Designing a minibinder against the mercuric resistance operon regulatory protein

How do you grip a surface that mixes oily, polar and charged groups within a few turns of helix? That is the problem posed by our target, the mercuric resistance operon regulatory protein from Alphaproteobacteria. The site offers a phenylalanine ring, several serines, and the positive charges of arginine and lysine. A binder has to displace water from this surface and offer something in return.

Here is the target: MKIGKLAEATGVSASSIRFYEKHGLIPPPERLENGYRDYPDAMISRIKTIAMSKSLGFSLSEIKRFLPEDPENTIPRPEVIANLRSKLADVDQKIKDLHRIRRDLDQMIAYLSDPESNAC

And here is our starting minibinder, 90 residues long: GLADELDDFIRQAEGNPEGQKALVEFIAEQVQRSSRAKSLEEWRERLYTITDALGEAARKGLVTEDEASALLALLAFYEKKLNEAEAAAQ

Backbone model:
């Protein structure tokens, strides 16, 4: 299928699909005799997987590492679950760091709001 | 043209943090100026040329993942504007 049909089927812009190709997240498509890109039907699932992974906070580097080289292949379900659990642990750590930052801001506000600290 | 200018910025960005900053700024500027193209076809060609260069720069590690994501979002915004303009011309 051409890039316009792939974009329509996936809800991902043609620019994003071209970016994925140039970044190396998808293999270069075969070319038709007229020079147009020709994408296999399996590319629909590949593009949707990339888009969903980005929405879950996976980096492009992380996505590139776990995607099968051949778009016809799928990621085994246990491996998908392991990747999601690892991402969840990363998110949990970020939440802890944000809670610490929030506490530090509260303490700074309290310090600056104290009339005795302002008297110095 | 634009493709050659982008290739020059990519070459100057290799191993050069100041060149990497200049590349990001140039890409952002060219996306924002894309709507000044003489035709809708030229506007689309410019957006695709910029997108291809951004993908190459990202693959080479010349832009951070945050920068690439922000620039791709900017490209998507202008592509949406272009699509609307193309539909209105029908």
């Amino acid at each position: 299928m051409k890039i316009g049909k792939l974009a329509e089927a996936t809800g991902v812009s043609a620019s994003s699909i071209r970016f994925y190709e140039k970044h190396g997240l998808i293999p270069p498509p075969e070319r038709l005799e007229n020079g147009y890109r020709d994408y296999p039907d399996a590319m629909i699932s590949r593009i949707k997987t990339i888009a969903m992974s980005k929405s879950l906070g996976f980096s492009l580097s992380e996505i590139k590492r776990f995607l099968p080289e051949d778009p016809e292949n799928t990621i085994p379900r246990p491996e998908v679950i392991a990747n999601l659990r690892s991402k969840l642990a990363d998110v949990d750590q970020k939440i802890k760091d944000l809670h610490r930052i929030r506490r530090d801001l509260d303490q700074m506000i309290a310090y600056l709001s104290d009339p005795e600290s302002n008297a110095c | 043209g634009l493709a050659d200018e982008l290739d020059d910025f990519i070459r100057q960005a290799e191993g050069n943090p100041e060149g990497q900053k200049a590349l990001v700024e140039f890409i952002a500027e060219q996306v924002q100026r894309s709507s000044r193209a003489k035709s809708l076809e030229e506007w689309r060609e410019r957006l695709y040329t910029i997108t291809d260069a951004l993908g190459e720069a990202a693959r080479k590690g010349l832009v951070t993942e945050d920068e690439a994501s922000a620039l791709l979002a900017l490209l998507a915004f202008y592509e949406k504007k272009l699509n609307e303009a193309e539909a209105a011309a029908q």

The binder meets the target with its third and fourth helices. Every structure and every effect on binding that I describe is a computed prediction, not a measurement. Each round mutates the running best and is compared with it.

Round 1. We begin on binder helix 4 with L72Q, replacing a leucine that rests against the target's F19. Adding this mutation should make binding weaker, so we keep the starting design. The variant has no reliable bound structure, but a polar amide is plausibly a poorer neighbour for that ring than leucine is.

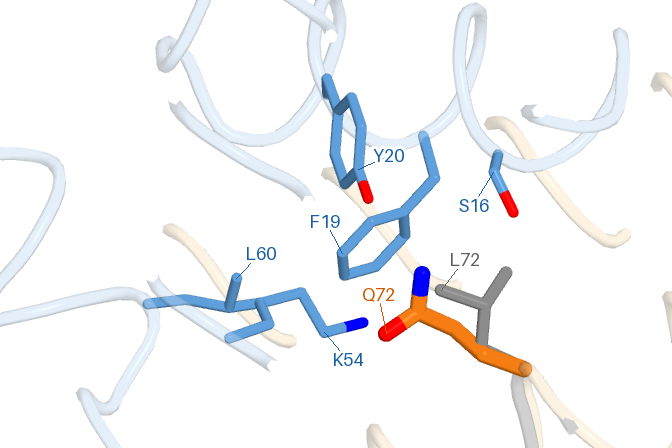
L72Q near target S16, F19, Y20, K54 and L60, with the old side chain in gray, the new one in orange and target residues in blue. These views use one predicted model apiece and draw its polar contacts as dashes; the text goes by what most predictions agree on, which may be fewer bonds.

Round 2. On helix 3, D52E lengthens an aspartate that forms a salt bridge with target R18 and leans on K22. In summary, the prediction is a large setback, and aspartate stays. No dependable pose emerges. Since the charge is unchanged, I infer that this position is sensitive to the length of the side chain.

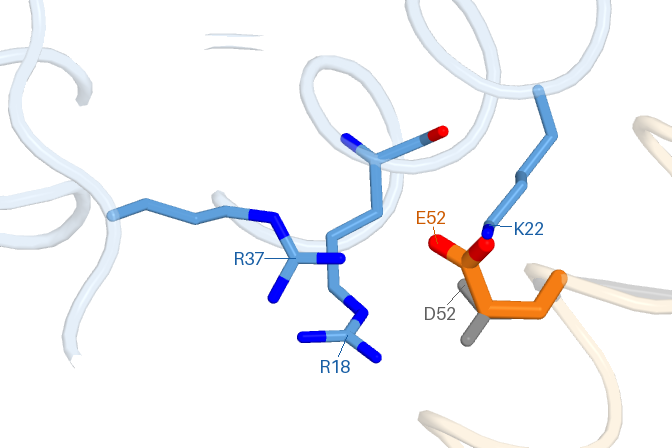
D52E, laid onto the earlier design's pose, with target R18, K22 and R37.

Round 3. Now we take two helix 3 mutations together, G55T and A58Y. The glycine just grazes target F19, K22 and H23, while the alanine sits against F19 and H23. This change sharply decreases the binder's predicted affinity, and we keep neither mutation. The binder cannot be placed with confidence. Crowding is a likely cause, though we cannot assign it to either residue.

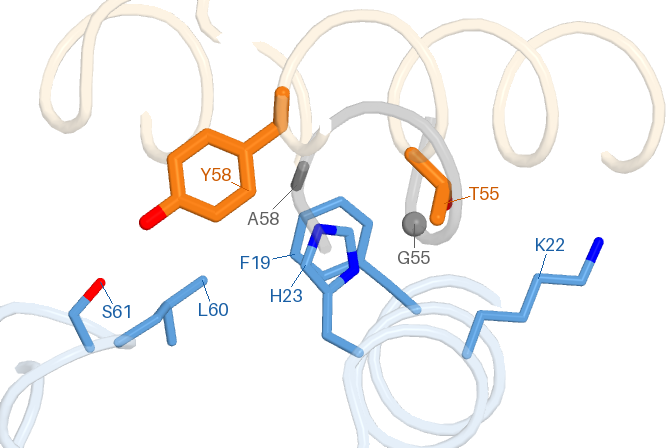
G55T and A58Y with target F19, K22, H23, L60 and S61.

Round 4. On the same helix, we combine D52L with L54F. The aspartate pairs with target R18 and touches K22, and the leucine contacts F19. The calculation suggests much poorer binding, with no trustworthy pose, so the start remains our running best. A lost charge pair, an oversized ring, or both could be responsible.

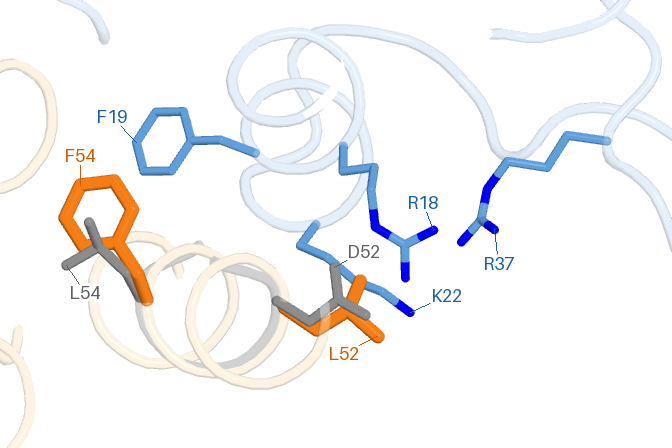
D52L and L54F, laid onto the earlier design's pose, with target R18, F19, K22 and R37.

Round 5. Over on helix 4, E65D shortens a glutamate that touches target S59 and hydrogen-bonds to the backbone of L60 and S61, as well as to the S61 side chain. The predicted effect on binding is favorable, and we carry E65D forward. The aspartate bonds to both serine side chains and the S61 backbone, and lies against S59 and L60. Nearby, binder A68 now meets target F19. Perhaps the shorter acid lets the helix settle closer.

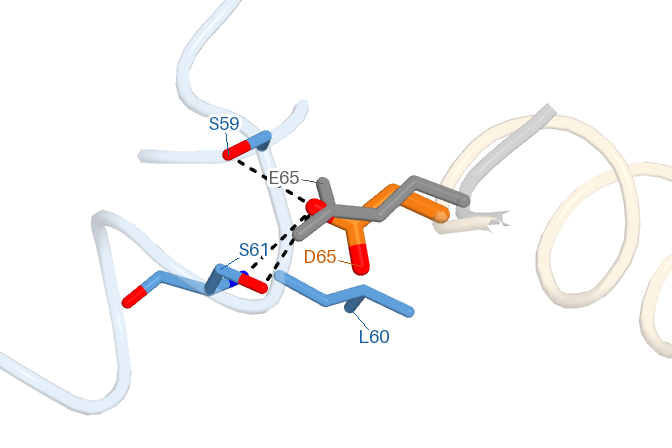
E65D with target S59, L60 and S61.

Round 6. Next, L54V trims the helix 3 leucine that contacts target F19. Making this mutation should weaken binding greatly, so leucine stays. We have no reliable complex to inspect. Valine is still hydrophobic, but it is shorter and less at home in a helix, which suggests that oiliness alone is insufficient here.

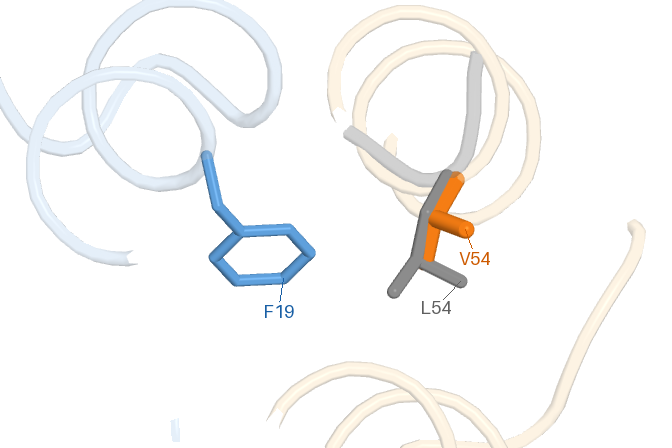
L54V with target F19.

Round 7. Farther along helix 4, E79V replaces a glutamate that lies against target S15 and hydrogen-bonds to its side chain and backbone. The computed verdict is a large setback, and we retain glutamate. The variant's placement is uncertain, but a valine side chain can make neither bond, which probably explains the cost.

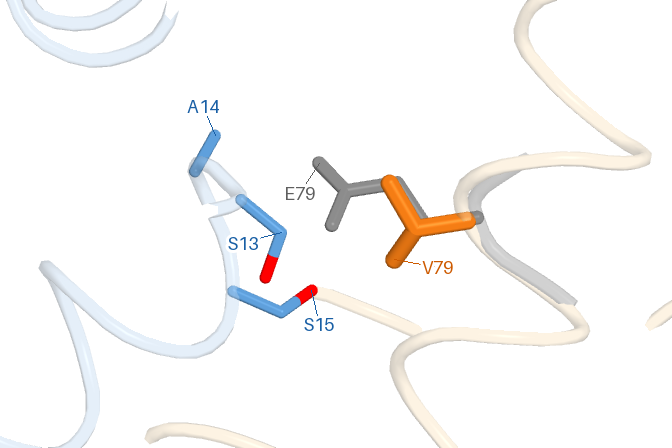
E79V, laid onto the earlier design's pose, with target S13, A14 and S15.

Round 8. About one turn away, A76N changes an alanine that only brushes target S13. This mutation greatly increases the binder's predicted affinity, and it joins E65D in the running best. The asparagine hydrogen-bonds to target S13 and S16. It appears to have both the reach and the polar groups to engage hydroxyls that alanine leaves unused.

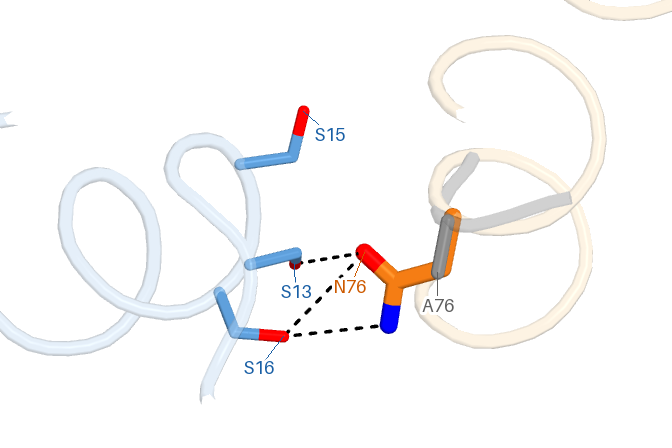
A76N with target S13, S15 and S16.

Round 9. We return to L72Q in this new background, where the binder's leucine touches both S16 and F19 of the target. Modelling suggests poorer binding, so we keep leucine. Glutamine still reaches F19 but loses the contact with S16. My reading is that a hydrophobic side chain fills this space better, even with a serine close by.

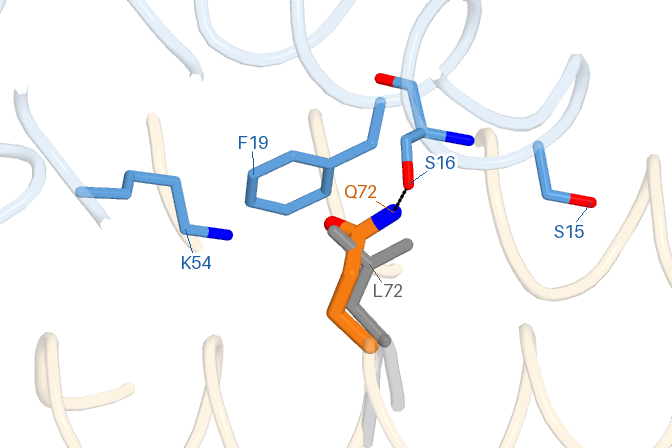
L72Q with target S15, S16, F19 and K54.

Round 10. On helix 3, G55E puts an acid where glycine skims target F19, K22 and H23. The expected effect on binding is strongly unfavorable, and glycine stays. No convincing bound arrangement appears. You might imagine glutamate pairing with the target's lysine, but there may simply be no room for it.

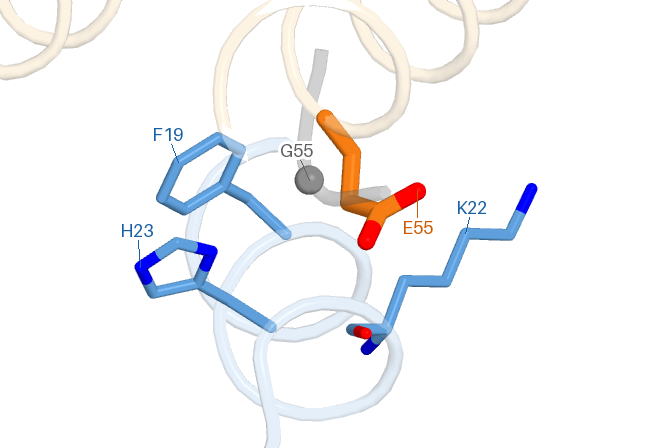
G55E with target F19, K22 and H23.

Round 11. At the same binder position, G55Y offers an aromatic ring in place of glycine's faint contact with target F19, K22 and H23. Adding it should make binding far weaker, and the running best stands. The pose is again unresolved. Aromatic rings can stack, but that takes space, which this spot seems to lack.

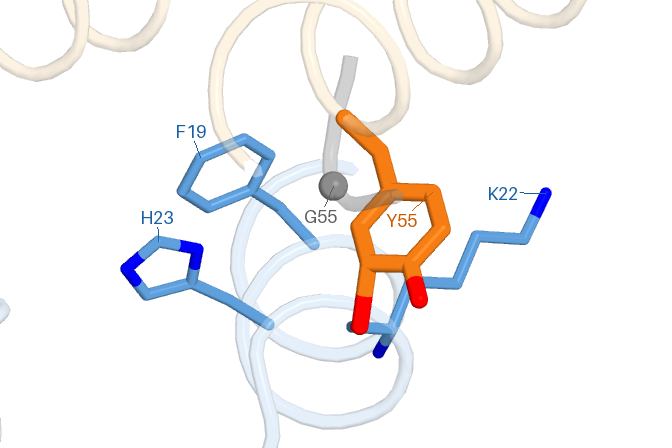
G55Y with target F19, K22 and H23.

Round 12. Next door, L54R exchanges the binder leucine beside target F19 for arginine. The prediction amounts to a large setback, so we set it aside. Without a dependable structure I can only infer the reason: a long, charged side chain is costly to bury where leucine meets a nonpolar ring.

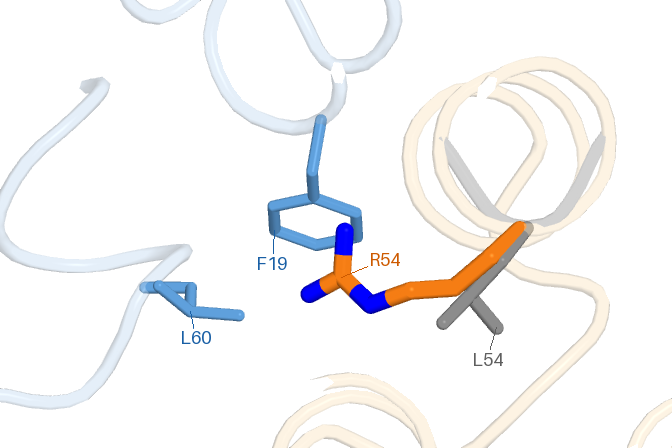
L54R, laid onto the earlier design's pose, with target F19 and L60.

Round 13. Earlier in helix 3, we combine Y48D and T51A. The tyrosine lies against target A14 and R18, and the threonine against S15, R18 and F19. Together these mutations increase predicted affinity, and both enter the running best. D48 touches R18 and forms a salt bridge with it, while A51 contacts only S15. Binder E79 also gains a hydrogen bond to the backbone of target A14, though it stops packing against S15. The new charge pair may help, as may the reduced bulk, but we cannot divide the credit.

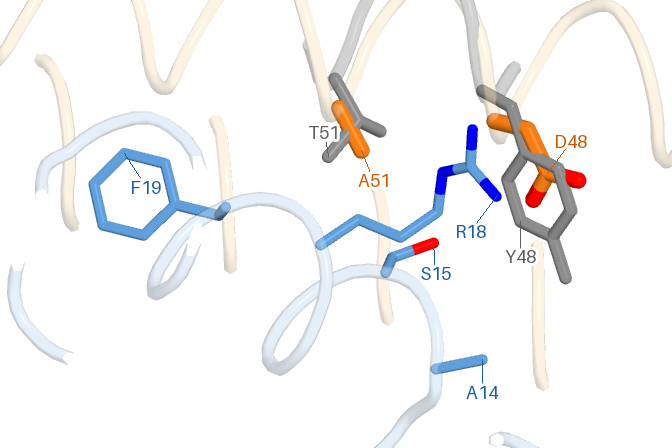
Y48D and T51A with target A14, S15, R18 and F19.

Round 14. Now G55A accompanies A58Y. Recall that the binder's glycine lightly touches target F19, K22 and H23, and its alanine nestles against F19 and H23. The calculation points to much poorer binding, and neither mutation is kept. There is no credible pose to examine. Tyrosine features in both pairings tried here, which makes it a suspect, but even a methyl group at position 55 might be too much.

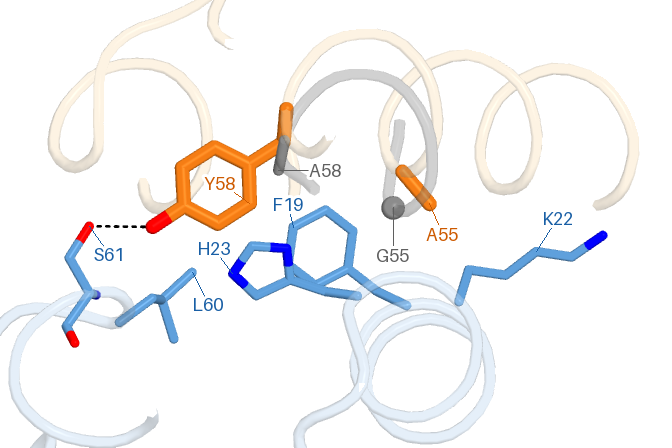
G55A and A58Y with target F19, K22, H23, L60 and S61.

Round 15. With D48E, we lengthen the binder aspartate that touches target R18 and forms a salt bridge to it. The predicted effect on binding is essentially nil, so aspartate stays. Glutamate still rests against R18, but the salt bridge is gone. That should make us cautious about crediting this bridge for the gain in round 13.

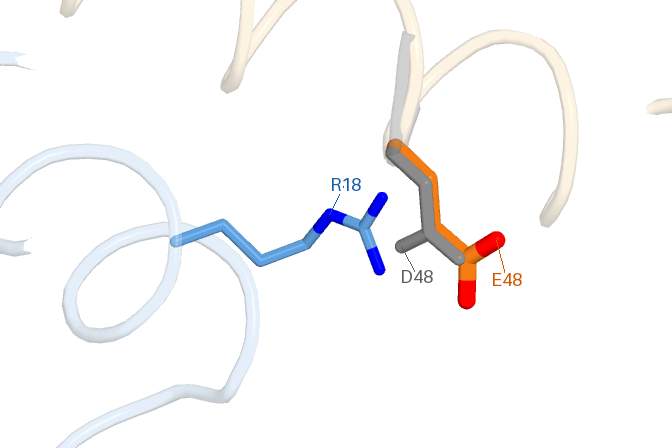
D48E with target R18.

Round 16. Back at the binder glycine that grazes target F19, K22 and H23, we try G55R. Introducing arginine should make binding much weaker, and the running best is unchanged. The complex cannot be modelled reliably. Repulsion from K22 could contribute, but acidic, aromatic and basic replacements all fare badly, so lack of space is the simpler explanation.

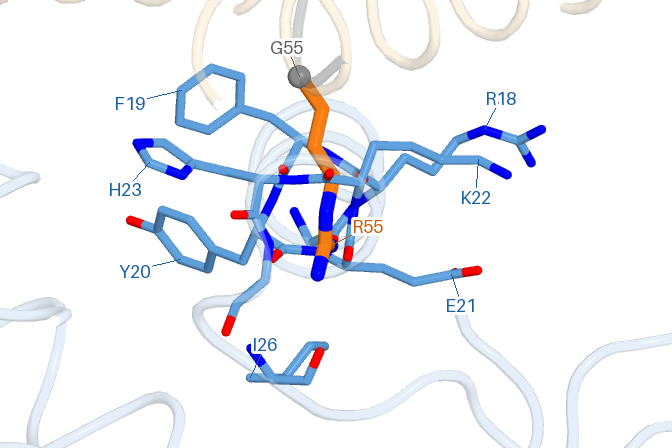
G55R, laid onto the earlier design's pose, with target residues including R18, F19, K22 and H23.

Round 17. Here we change both contact helices, with L54K and D65S. The leucine meets target F19, while the aspartate lies along target S59, L60 and S61 and hydrogen-bonds to both serines. In sum, we expect a large setback, and we keep neither. No secure pose results. Lysine may disrupt the hydrophobic contact and serine may give up hydrogen bonds, but this pair cannot separate those effects.

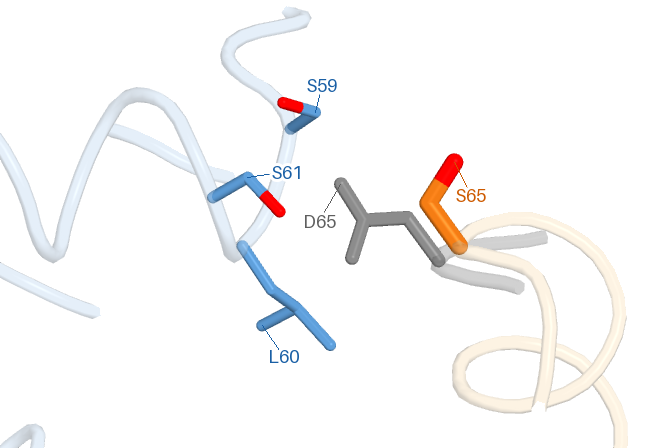
D65S, laid onto the earlier design's pose, with target S59, L60 and S61.

Round 18. D65L changes that helix 4 aspartate alone, the one bonded to target S59 and S61 and touching L60. Its computed effect on binding is strongly unfavorable, so aspartate remains. The bound geometry is uncertain. Leucine might seem a natural partner for target L60, but its side chain cannot accept hydrogen bonds, and those probably matter more here.

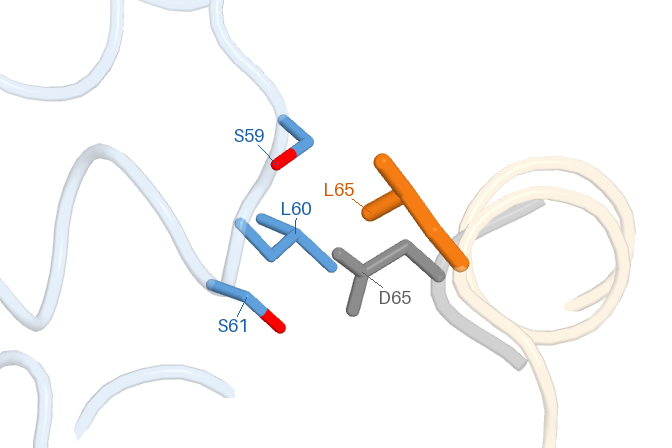
D65L, laid onto the earlier design's pose, with target S59, L60 and S61.

The best design overall is therefore the one from round 13, carrying Y48D, T51A, E65D and A76N. It is predicted to bind far better than the start, and its interface is modelled with confidence.

Here is its sequence: GLADELDDFIRQAEGNPEGQKALVEFIAEQVQRSSRAKSLEEWRERLDTIADALGEAARKGLVTDDEASALLALLNFYEKKLNEAEAAAQ

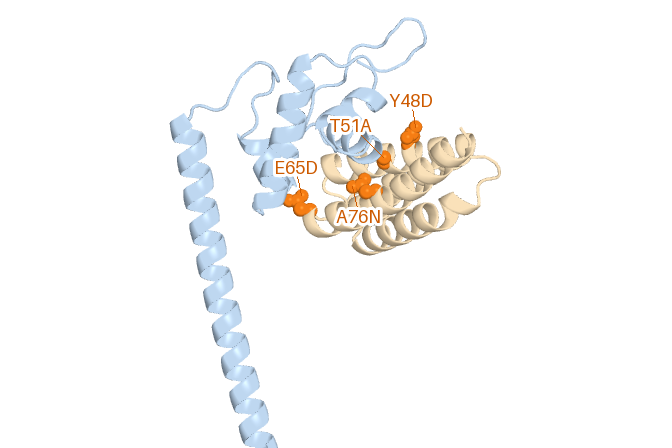
The whole final complex, with the target in pale blue, the binder in pale orange and the side chains that differ from the start as orange spheres.

So what does this target want from a binder? At the centre, the predictions favor a close, nonpolar fit around target F19, supplied by binder L54, A58, A68 and L72. Leucine is preferred to valine or arginine at 54, and to glutamine at 72. They also favor glycine at 55, where sparse contacts seem to conceal a tight space. Alanine is the safer choice at 58, although that position is never changed alone.

Around that centre, they favor polar side chains of suitable length. Binder D52 pairs with target R18, and binder R59, which we never vary, bonds to the backbone of target K22. An acid at 48 works well together with alanine at 51, and there either aspartate or glutamate will do. The target's serines call for hydrogen-bonding partners: binder D65 for S59 and S61, N76 for S13 and S16, and E79 for S15 and the neighbouring backbone.

What the predictions tell us to avoid is bulk at binder position 55, polar or charged replacements for the leucines beside target F19, and hydrophobic replacements at binder positions 65 and 79. They also warn against treating the two acids as interchangeable, because at both 52 and 65 they favor the shorter one.